The starting design was a nanobody (VHH) of 122 residues, modelled against an HTH araC/xylS-type domain-containing protein from Hydrocarboniphaga effusa, possibly just one domain of it.

Target sequence: MNRLDGDPGASVAASRRASGTSLRMLEARAFIEAHFTHPITPTRIARHVGLATPLLNREFQRAFGESPRQVLMNCRMRAAHDRLADGTPTTEVALQVGYHSDRTFAADYRKWLSAAQ

Starting design: QVQLQESGGGSVQAGGSLTLSCAASGYPVSSFTVGWFRQAPGKENEGVAAILAGSGGTTYADSVKGRFTISRDNAKDTVYLRMNSLKPEDTAIYYCASVLYIGGRPLDETYWGQGTQVTVSS

Predicted complex (target, then binder):
Amino acid sequence: MNRLDGDPGASVAASRRASGTSLRMLEARAFIEAHFTHPITPTRIARHVGLATPLLNREFQRAFGESPRQVLMNCRMRAAHDRLADGTPTTEVALQVGYHSDRTFAADYRKWLSAAQ
Amino acid sequence: QVQLQESGGGSVQAGGSLTLSCAASGYPVSSFTVGWFRQAPGKENEGVAAILAGSGGTTYADSVKGRFTISRDNAKDTVYLRMNSLKPEDTAIYYCASVLYIGGRPLDETYWGQGTQVTVSS
Repeated sequence: MNRLDGDPGASVAASRRASGTSLRMLEARAFIEAHFTHPITPTRIARHVGLATPLLNREFQRAFGESPRQVLMNCRMRAAHDRLADGTPTTEVALQVGYHSDRTFAADYRKWLSAAQ
Repeated sequence: QVQLQESGGGSVQAGGSLTLSCAASGYPVSSFTVGWFRQAPGKENEGVAAILAGSGGTTYADSVKGRFTISRDNAKDTVYLRMNSLKPEDTAIYYCASVLYIGGRPLDETYWGQGTQVTVSS
């Protein structure tokens, strides 16, 4: 696999992308953080940033140490935590952060709290 | 012709603040997803913050959350990185980078600025 040489600026830009933190991975993270209350999928995220889904999954894991699905769950749990702290009832919070089942939400949130310690 | 021009770097003491600017040309700044990256001596390039084309959704590296704010001024075609509570470990060359969206789809090319030095002394 050959480096793209010949223009120092282009070589630096290619190296920055290859270092595992690239603008498209930041775009994907921003997309998840903006839309976590909706049923977004890795395929939808990949389409947004103009990548094939397998490439998104591999590069996202490399860049952040977490999958797109894990980042989505964390966004939901952090938002749920803040809303519960503000006094919003548990059943309402579950729906607001994109859960279909109160039981599943409660189990995931409890697990998330235990891991945060 | 798409060009990016960074400015606003400099030297400050720990706890200080700086605001970096990335002025875009060729298209409205809202047509670009814009990110800030930094590279310290001997370290790999790190993505710091990004703002999405159109909607303006944002994201931040964990190391800067709560201290840095990325924003966009469409009238000036400029993206800003406001950096507060600066630490010596924030010392780096900061680069802005962008991807142009036309018709809701990203082009393949990533445009990079030339870089601006930020130095934070203890």

Residues are numbered sequentially along each chain, not by an antibody scheme. The nanobody sat mainly along the target helix spanning L23 to A34. Binder T33, F37, A50 and V99 covered the hydrophobic target residues L23 and L26, while CDR2 lay against target A30. In CDR3, Y101 hydrogen-bonded to target E27, and the loop's backbone to target R24.

All structures and outcomes here came from computer prediction, not from experiments. Each candidate was built on, and compared with, the best design so far, called the reference.

## Candidate 1: position 52

Substituting L to Y at position 52 in CDR2 was predicted to be harmful. The leucine had rested against target E27 and A30. With tyrosine the complex could not be placed reliably, perhaps because the ring was too bulky.

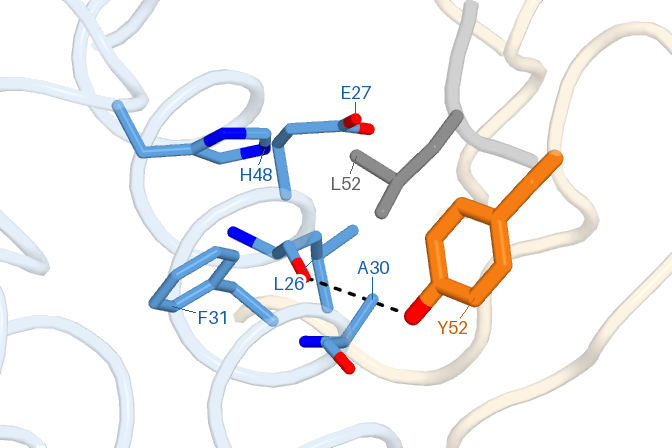
L to Y at position 52 near target L26, E27, A30, F31 and H48, with the old side chain gray, the new one orange and target residues blue. The close-ups each come from a single predicted structure, whose polar contacts are dashed; the text counts only contacts that most of the models share.

## Candidate 2: position 106

With P to D at position 106 in CDR3, the nanobody was predicted to bind more weakly. Proline had grazed target R24, H48, V49 and G50. Aspartate gave no dependable binding arrangement, possibly because the loop needed proline's rigidity or tolerated charge poorly here.

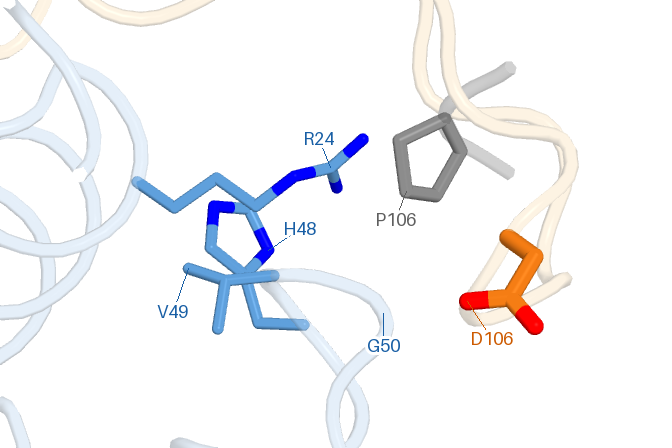
P to D at position 106, overlaid on the earlier pose, near target R24, H48, V49 and G50.

## Candidate 3: positions 57 and 58

Together, G to Y at position 57 and T to M at position 58 were predicted to be helpful, and this became the reference. In CDR2, Y57 leaned on target A30, which glycine had only brushed, while M58 made no lasting contact. The nanobody shifted, bringing its F37 against target S19 and breaking the salt bridge from its D62 to target R29. Neither substitution could be credited alone.

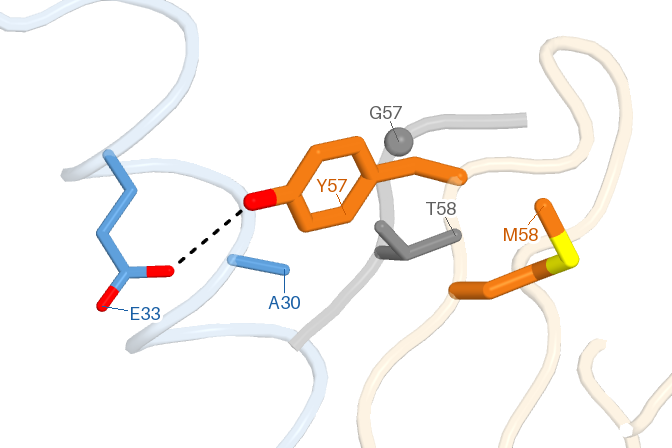
G to Y at position 57 and T to M at position 58, with target A30 and E33.

## Candidate 4: position 106

P to E at position 106 was predicted to be very harmful. Proline had by now settled against target V49, and glutamate left the complex without a reliable pose. Both acids thus fared badly, suggesting that a carboxylate suited this nonpolar contact poorly.

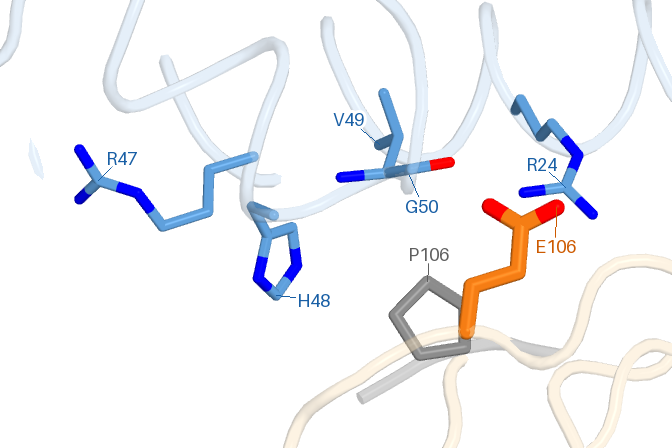
P to E at position 106, overlaid on the earlier pose, near target R24 and R47 to G50.

## Candidate 5: position 52

The candidate carrying L to I at position 52 was predicted to bind more weakly. Isoleucine kept the contact with target E27 and added A30, and binder A50 regained target L26. These contacts did not explain the loss.

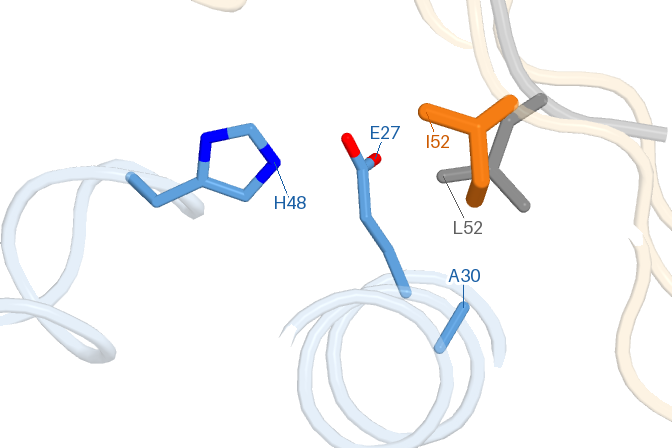
L to I at position 52, with target E27, A30 and H48.

## Candidate 6: position 98

Changing S to L at position 98 in CDR3 was predicted to be harmful. Both side chains only skimmed target L23, so the added hydrophobic bulk found no new partner on the target. Why it did worse was unclear.

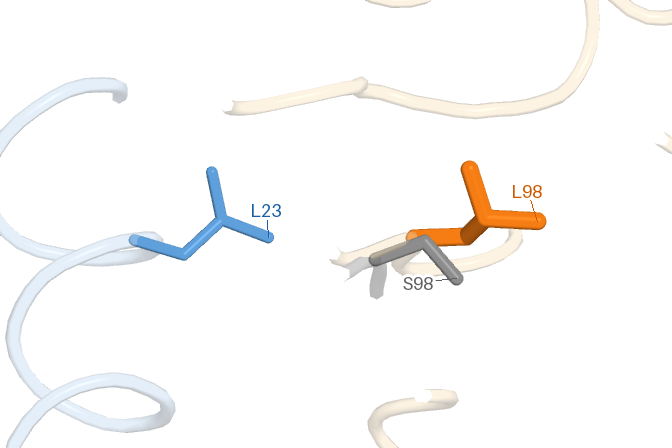
S to L at position 98, beside target L23.

## Candidate 7: position 99

With V to R at position 99, the nanobody was predicted to bind more tightly and became the reference. Arginine kept valine's contacts with target L23 and R24 and, as the pose shifted, added a salt bridge to E27 and a hydrogen bond to the V49 backbone. Its long stem and charged tip apparently gained enough to outweigh repulsion from target R24.

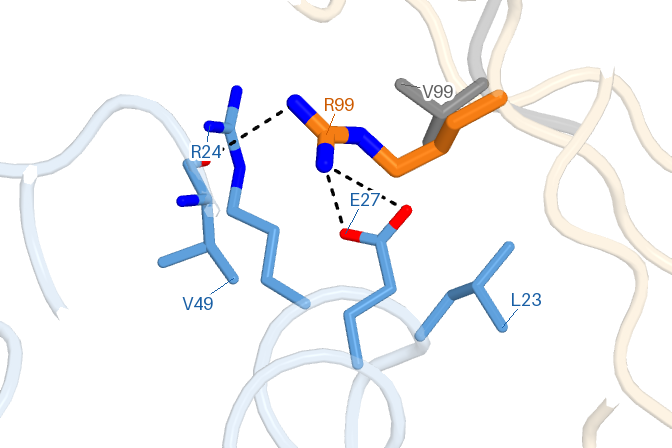
V to R at position 99, with target L23, R24, E27 and V49.

## Candidate 8: position 35

G to D at position 35 in CDR1 was predicted to be very harmful. Glycine had lain just within reach of target L23, and with aspartate no trustworthy pose emerged. There was probably little room for a charged side chain beside that leucine.

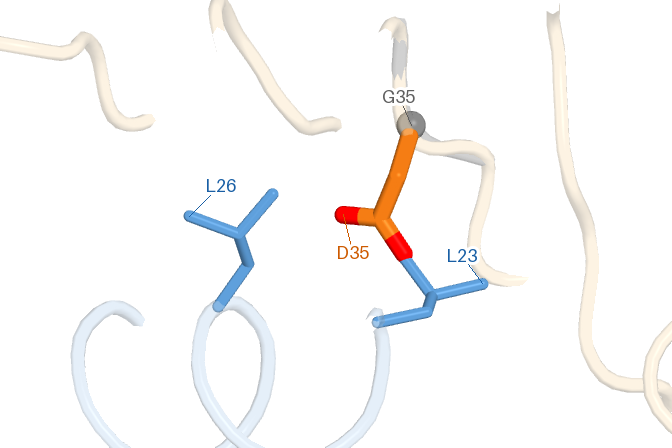
G to D at position 35, overlaid on the earlier pose, near target L23 and L26.

## Candidate 9: position 59

Weaker binding was predicted for T to V at position 59 in CDR2. Valine kept the contact with target A30 and added R29, but lost the hydrogen bond to E33. Since the two side chains are similar in shape, the missing hydroxyl was the likely cause.

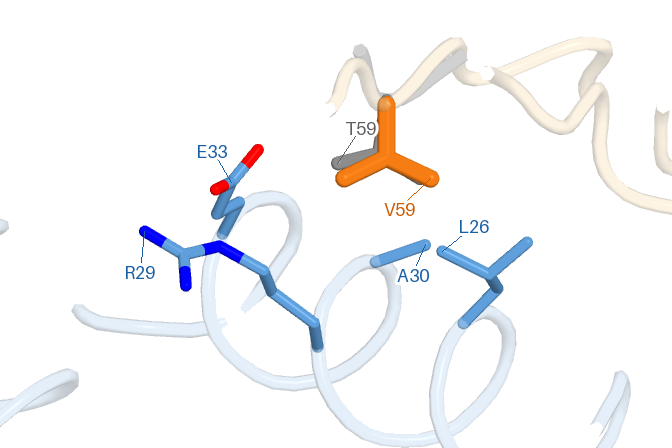
T to V at position 59, with target L26, R29, A30 and E33.

## Candidate 10: position 99

R to T at position 99 was predicted to be harmful. Threonine scarcely reached target L23 and lost arginine's links to E27 and V49, apparently being too short. A regained backbone hydrogen bond from binder L107 to target R24 did not compensate.

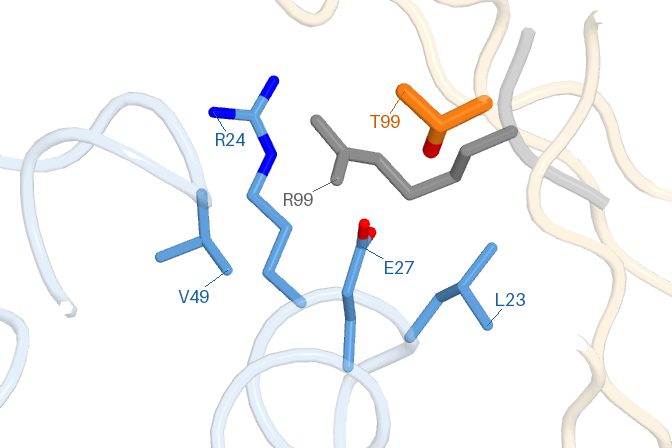
R to T at position 99, with target L23, R24, E27 and V49.

## Candidate 11: positions 59 and 99

Combining T to H at position 59 with R to Y at position 99 was predicted to be harmless but no improvement, so the reference stood. In a shifted pose, H59 met target L26 instead of A30 and E33. Y99 lay against target L23, R24 and E27 without arginine's salt bridge. New contacts from binder F37 and N45 to target S19 may have offset the losses, but the substitutions' separate effects remained unknown.

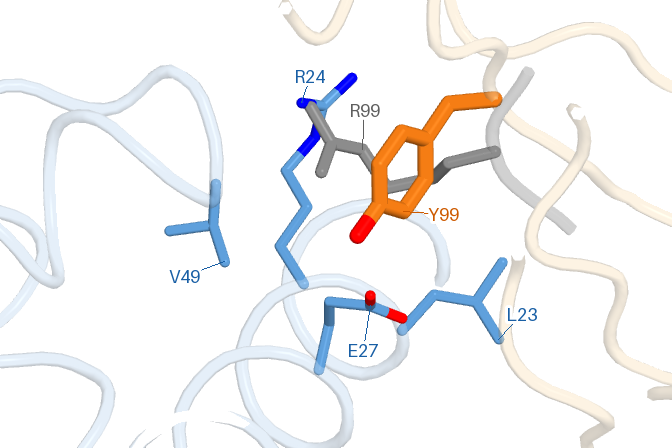
R to Y at position 99, with target L23, R24, E27 and V49.

## Candidate 12: position 99

With R to W at position 99, the nanobody was predicted to bind far more weakly. Arginine had bridged target E27 and V49, whereas tryptophan yielded no credible pose. Its rigid double ring may have been too wide for this space.

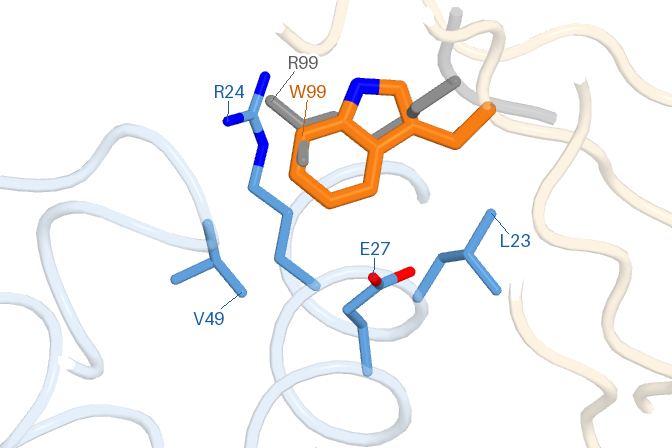
R to W at position 99, with target L23, R24, E27 and V49.

## Candidate 13: position 101

Y to R at position 101 was predicted to be helpful and was carried forward. Tyrosine's hydrogen bond to target E27 gave way to a salt bridge, and arginine also hydrogen-bonded to the side chain and backbone of target H48. Binder T110 gained target L23, while binder D108 lost its backbone bond to target R24. More positive charge seemed to suit the acidic E27.

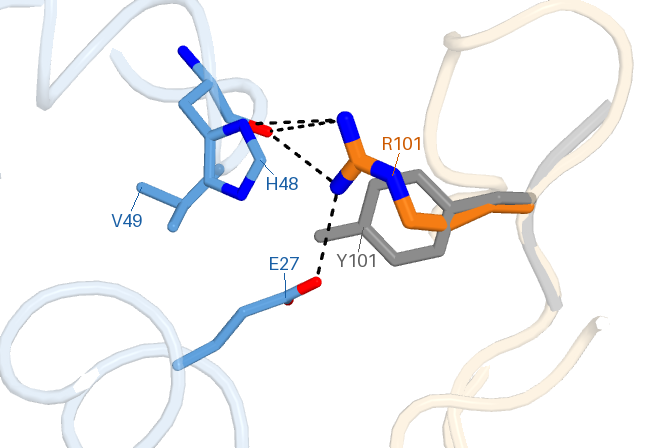
Y to R at position 101, with target E27, H48 and V49.

## Candidate 14: position 57

Tighter binding was predicted for Y to A at position 57, making this the reference. Tyrosine had covered target A30, E33 and A34, whereas alanine made only glancing contact. However, binder T59 and the Y60 backbone now hydrogen-bonded to target R29, which lost both its salt bridge to binder D62 and its proximity to the like-charged binder K65. Removing the ring may have let CDR2 settle better against the helix.

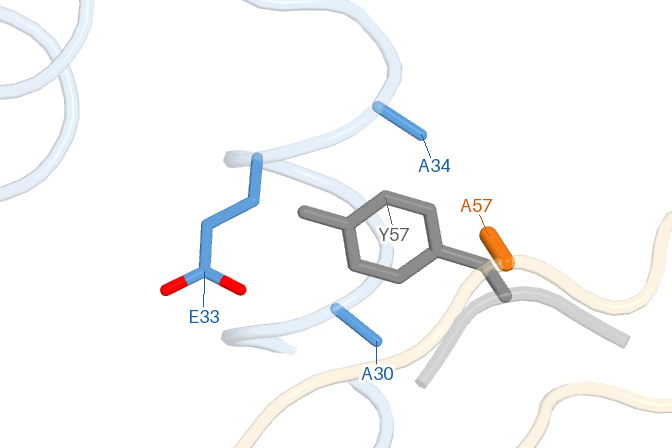
Y to A at position 57, with target A30, E33 and A34.

## Candidate 15: positions 33 and 106

The pairing of T to Y at position 33 and P to L at position 106 was predicted to be harmful. In CDR1, Y33 hydrogen-bonded to target H48 instead of E27 and lost contact with L23. L106 only grazed target V49, where proline had sat snugly. The hydrogen bonds from binder T59 and Y60 to target R29 also disappeared. Either substitution, or both, could have been responsible.

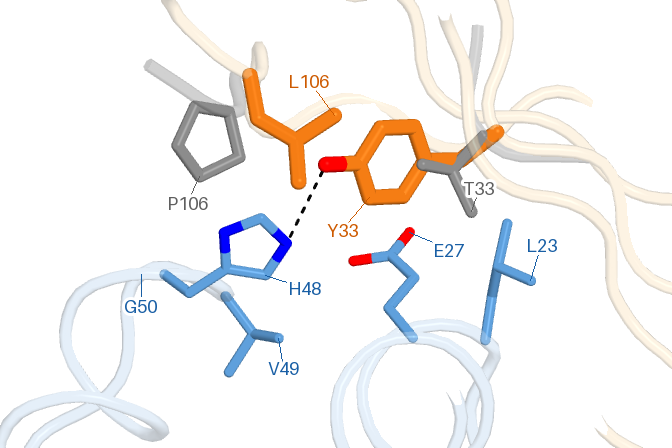
T to Y at position 33 and P to L at position 106, with target L23, E27, H48, V49 and G50.

## Candidate 16: position 59

T to Q at position 59 was predicted to be very harmful. Glutamine touched target R29 and A30 but lacked threonine's hydrogen bonds to R29 and E33. Binder Y60 also lost its bond to target R29, and binder D108 its salt bridge to target R24. Polarity alone seemed insufficient without threonine's short reach.

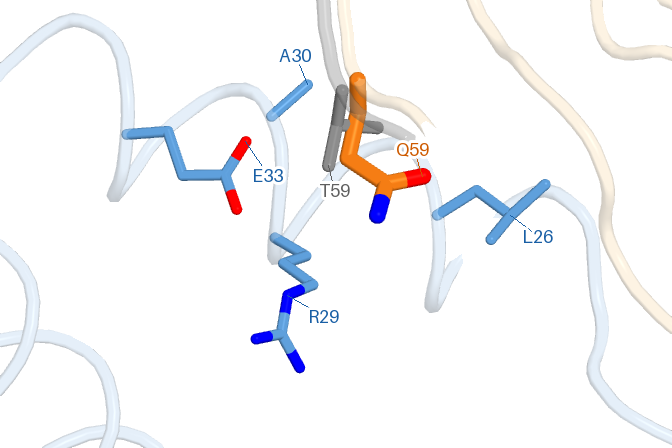
T to Q at position 59, with target L26, R29, A30 and E33.

## Candidate 17: position 52

On this reference, the candidate with L to Y at position 52 was predicted to bind far more weakly. Tyrosine stayed against target E27 but left A30 and hydrogen-bonded to H48. Binder T59 and Y60 lost their bonds to target R29, suggesting that the larger ring unsettled CDR2.

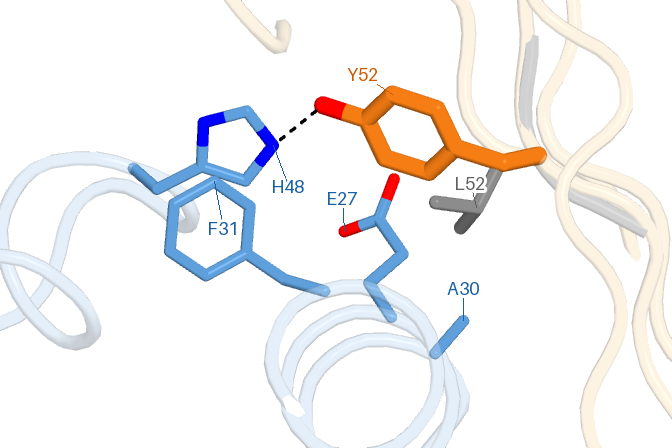
L to Y at position 52, with target E27, A30, F31 and H48.

## Candidate 18: position 58

Reverting M to T at position 58 was predicted to be harmless, with no clear gain, and the reference kept methionine. Both residues only brushed target A30 and E33, so this side chain appeared to matter little here.

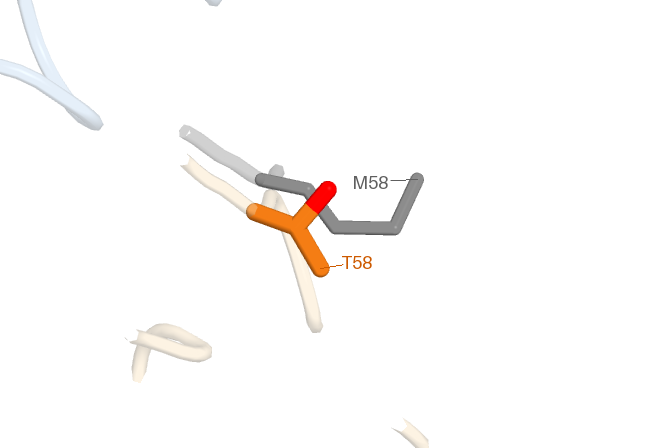
M to T at position 58, with no target residue near enough to draw.

## The final design and what the target favored

The best design was candidate 14, predicted to bind far more tightly than the start, with a confidently modelled interface. It carried G to A at position 57, T to M at position 58, V to R at position 99 and Y to R at position 101.

Final design: QVQLQESGGGSVQAGGSLTLSCAASGYPVSSFTVGWFRQAPGKENEGVAAILAGSGAMTYADSVKGRFTISRDNAKDTVYLRMNSLKPEDTAIYYCASRLRIGGRPLDETYWGQGTQVTVSS

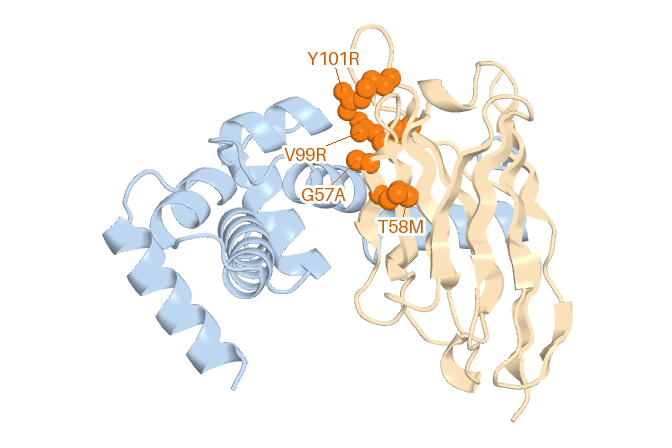
The whole final complex, with the target pale blue, the binder pale orange and side chains that differ from the start as orange spheres.

The predictions favored long, positively charged side chains at binder positions 99 and 101, pairing with target E27 and reaching H48 and V49. Tyrosine at 99 was tolerated alongside histidine at 59. Otherwise, position 59 did best as threonine, hydrogen-bonding to target R29 and E33, with a small alanine at 57 and leucine at 52. Binder T33, F37 and A50 covered the target's L23 and L26 patch, binder P106 rested on target V49, and binder D108 paired with target R24.

The predictions disfavored acids at binder positions 35 and 106, tyrosine or isoleucine at 52, valine or glutamine at 59, leucine at 98, and threonine or tryptophan at 99. Added bulk generally fared poorly when it came at the cost of the hydrogen bonds around target R29.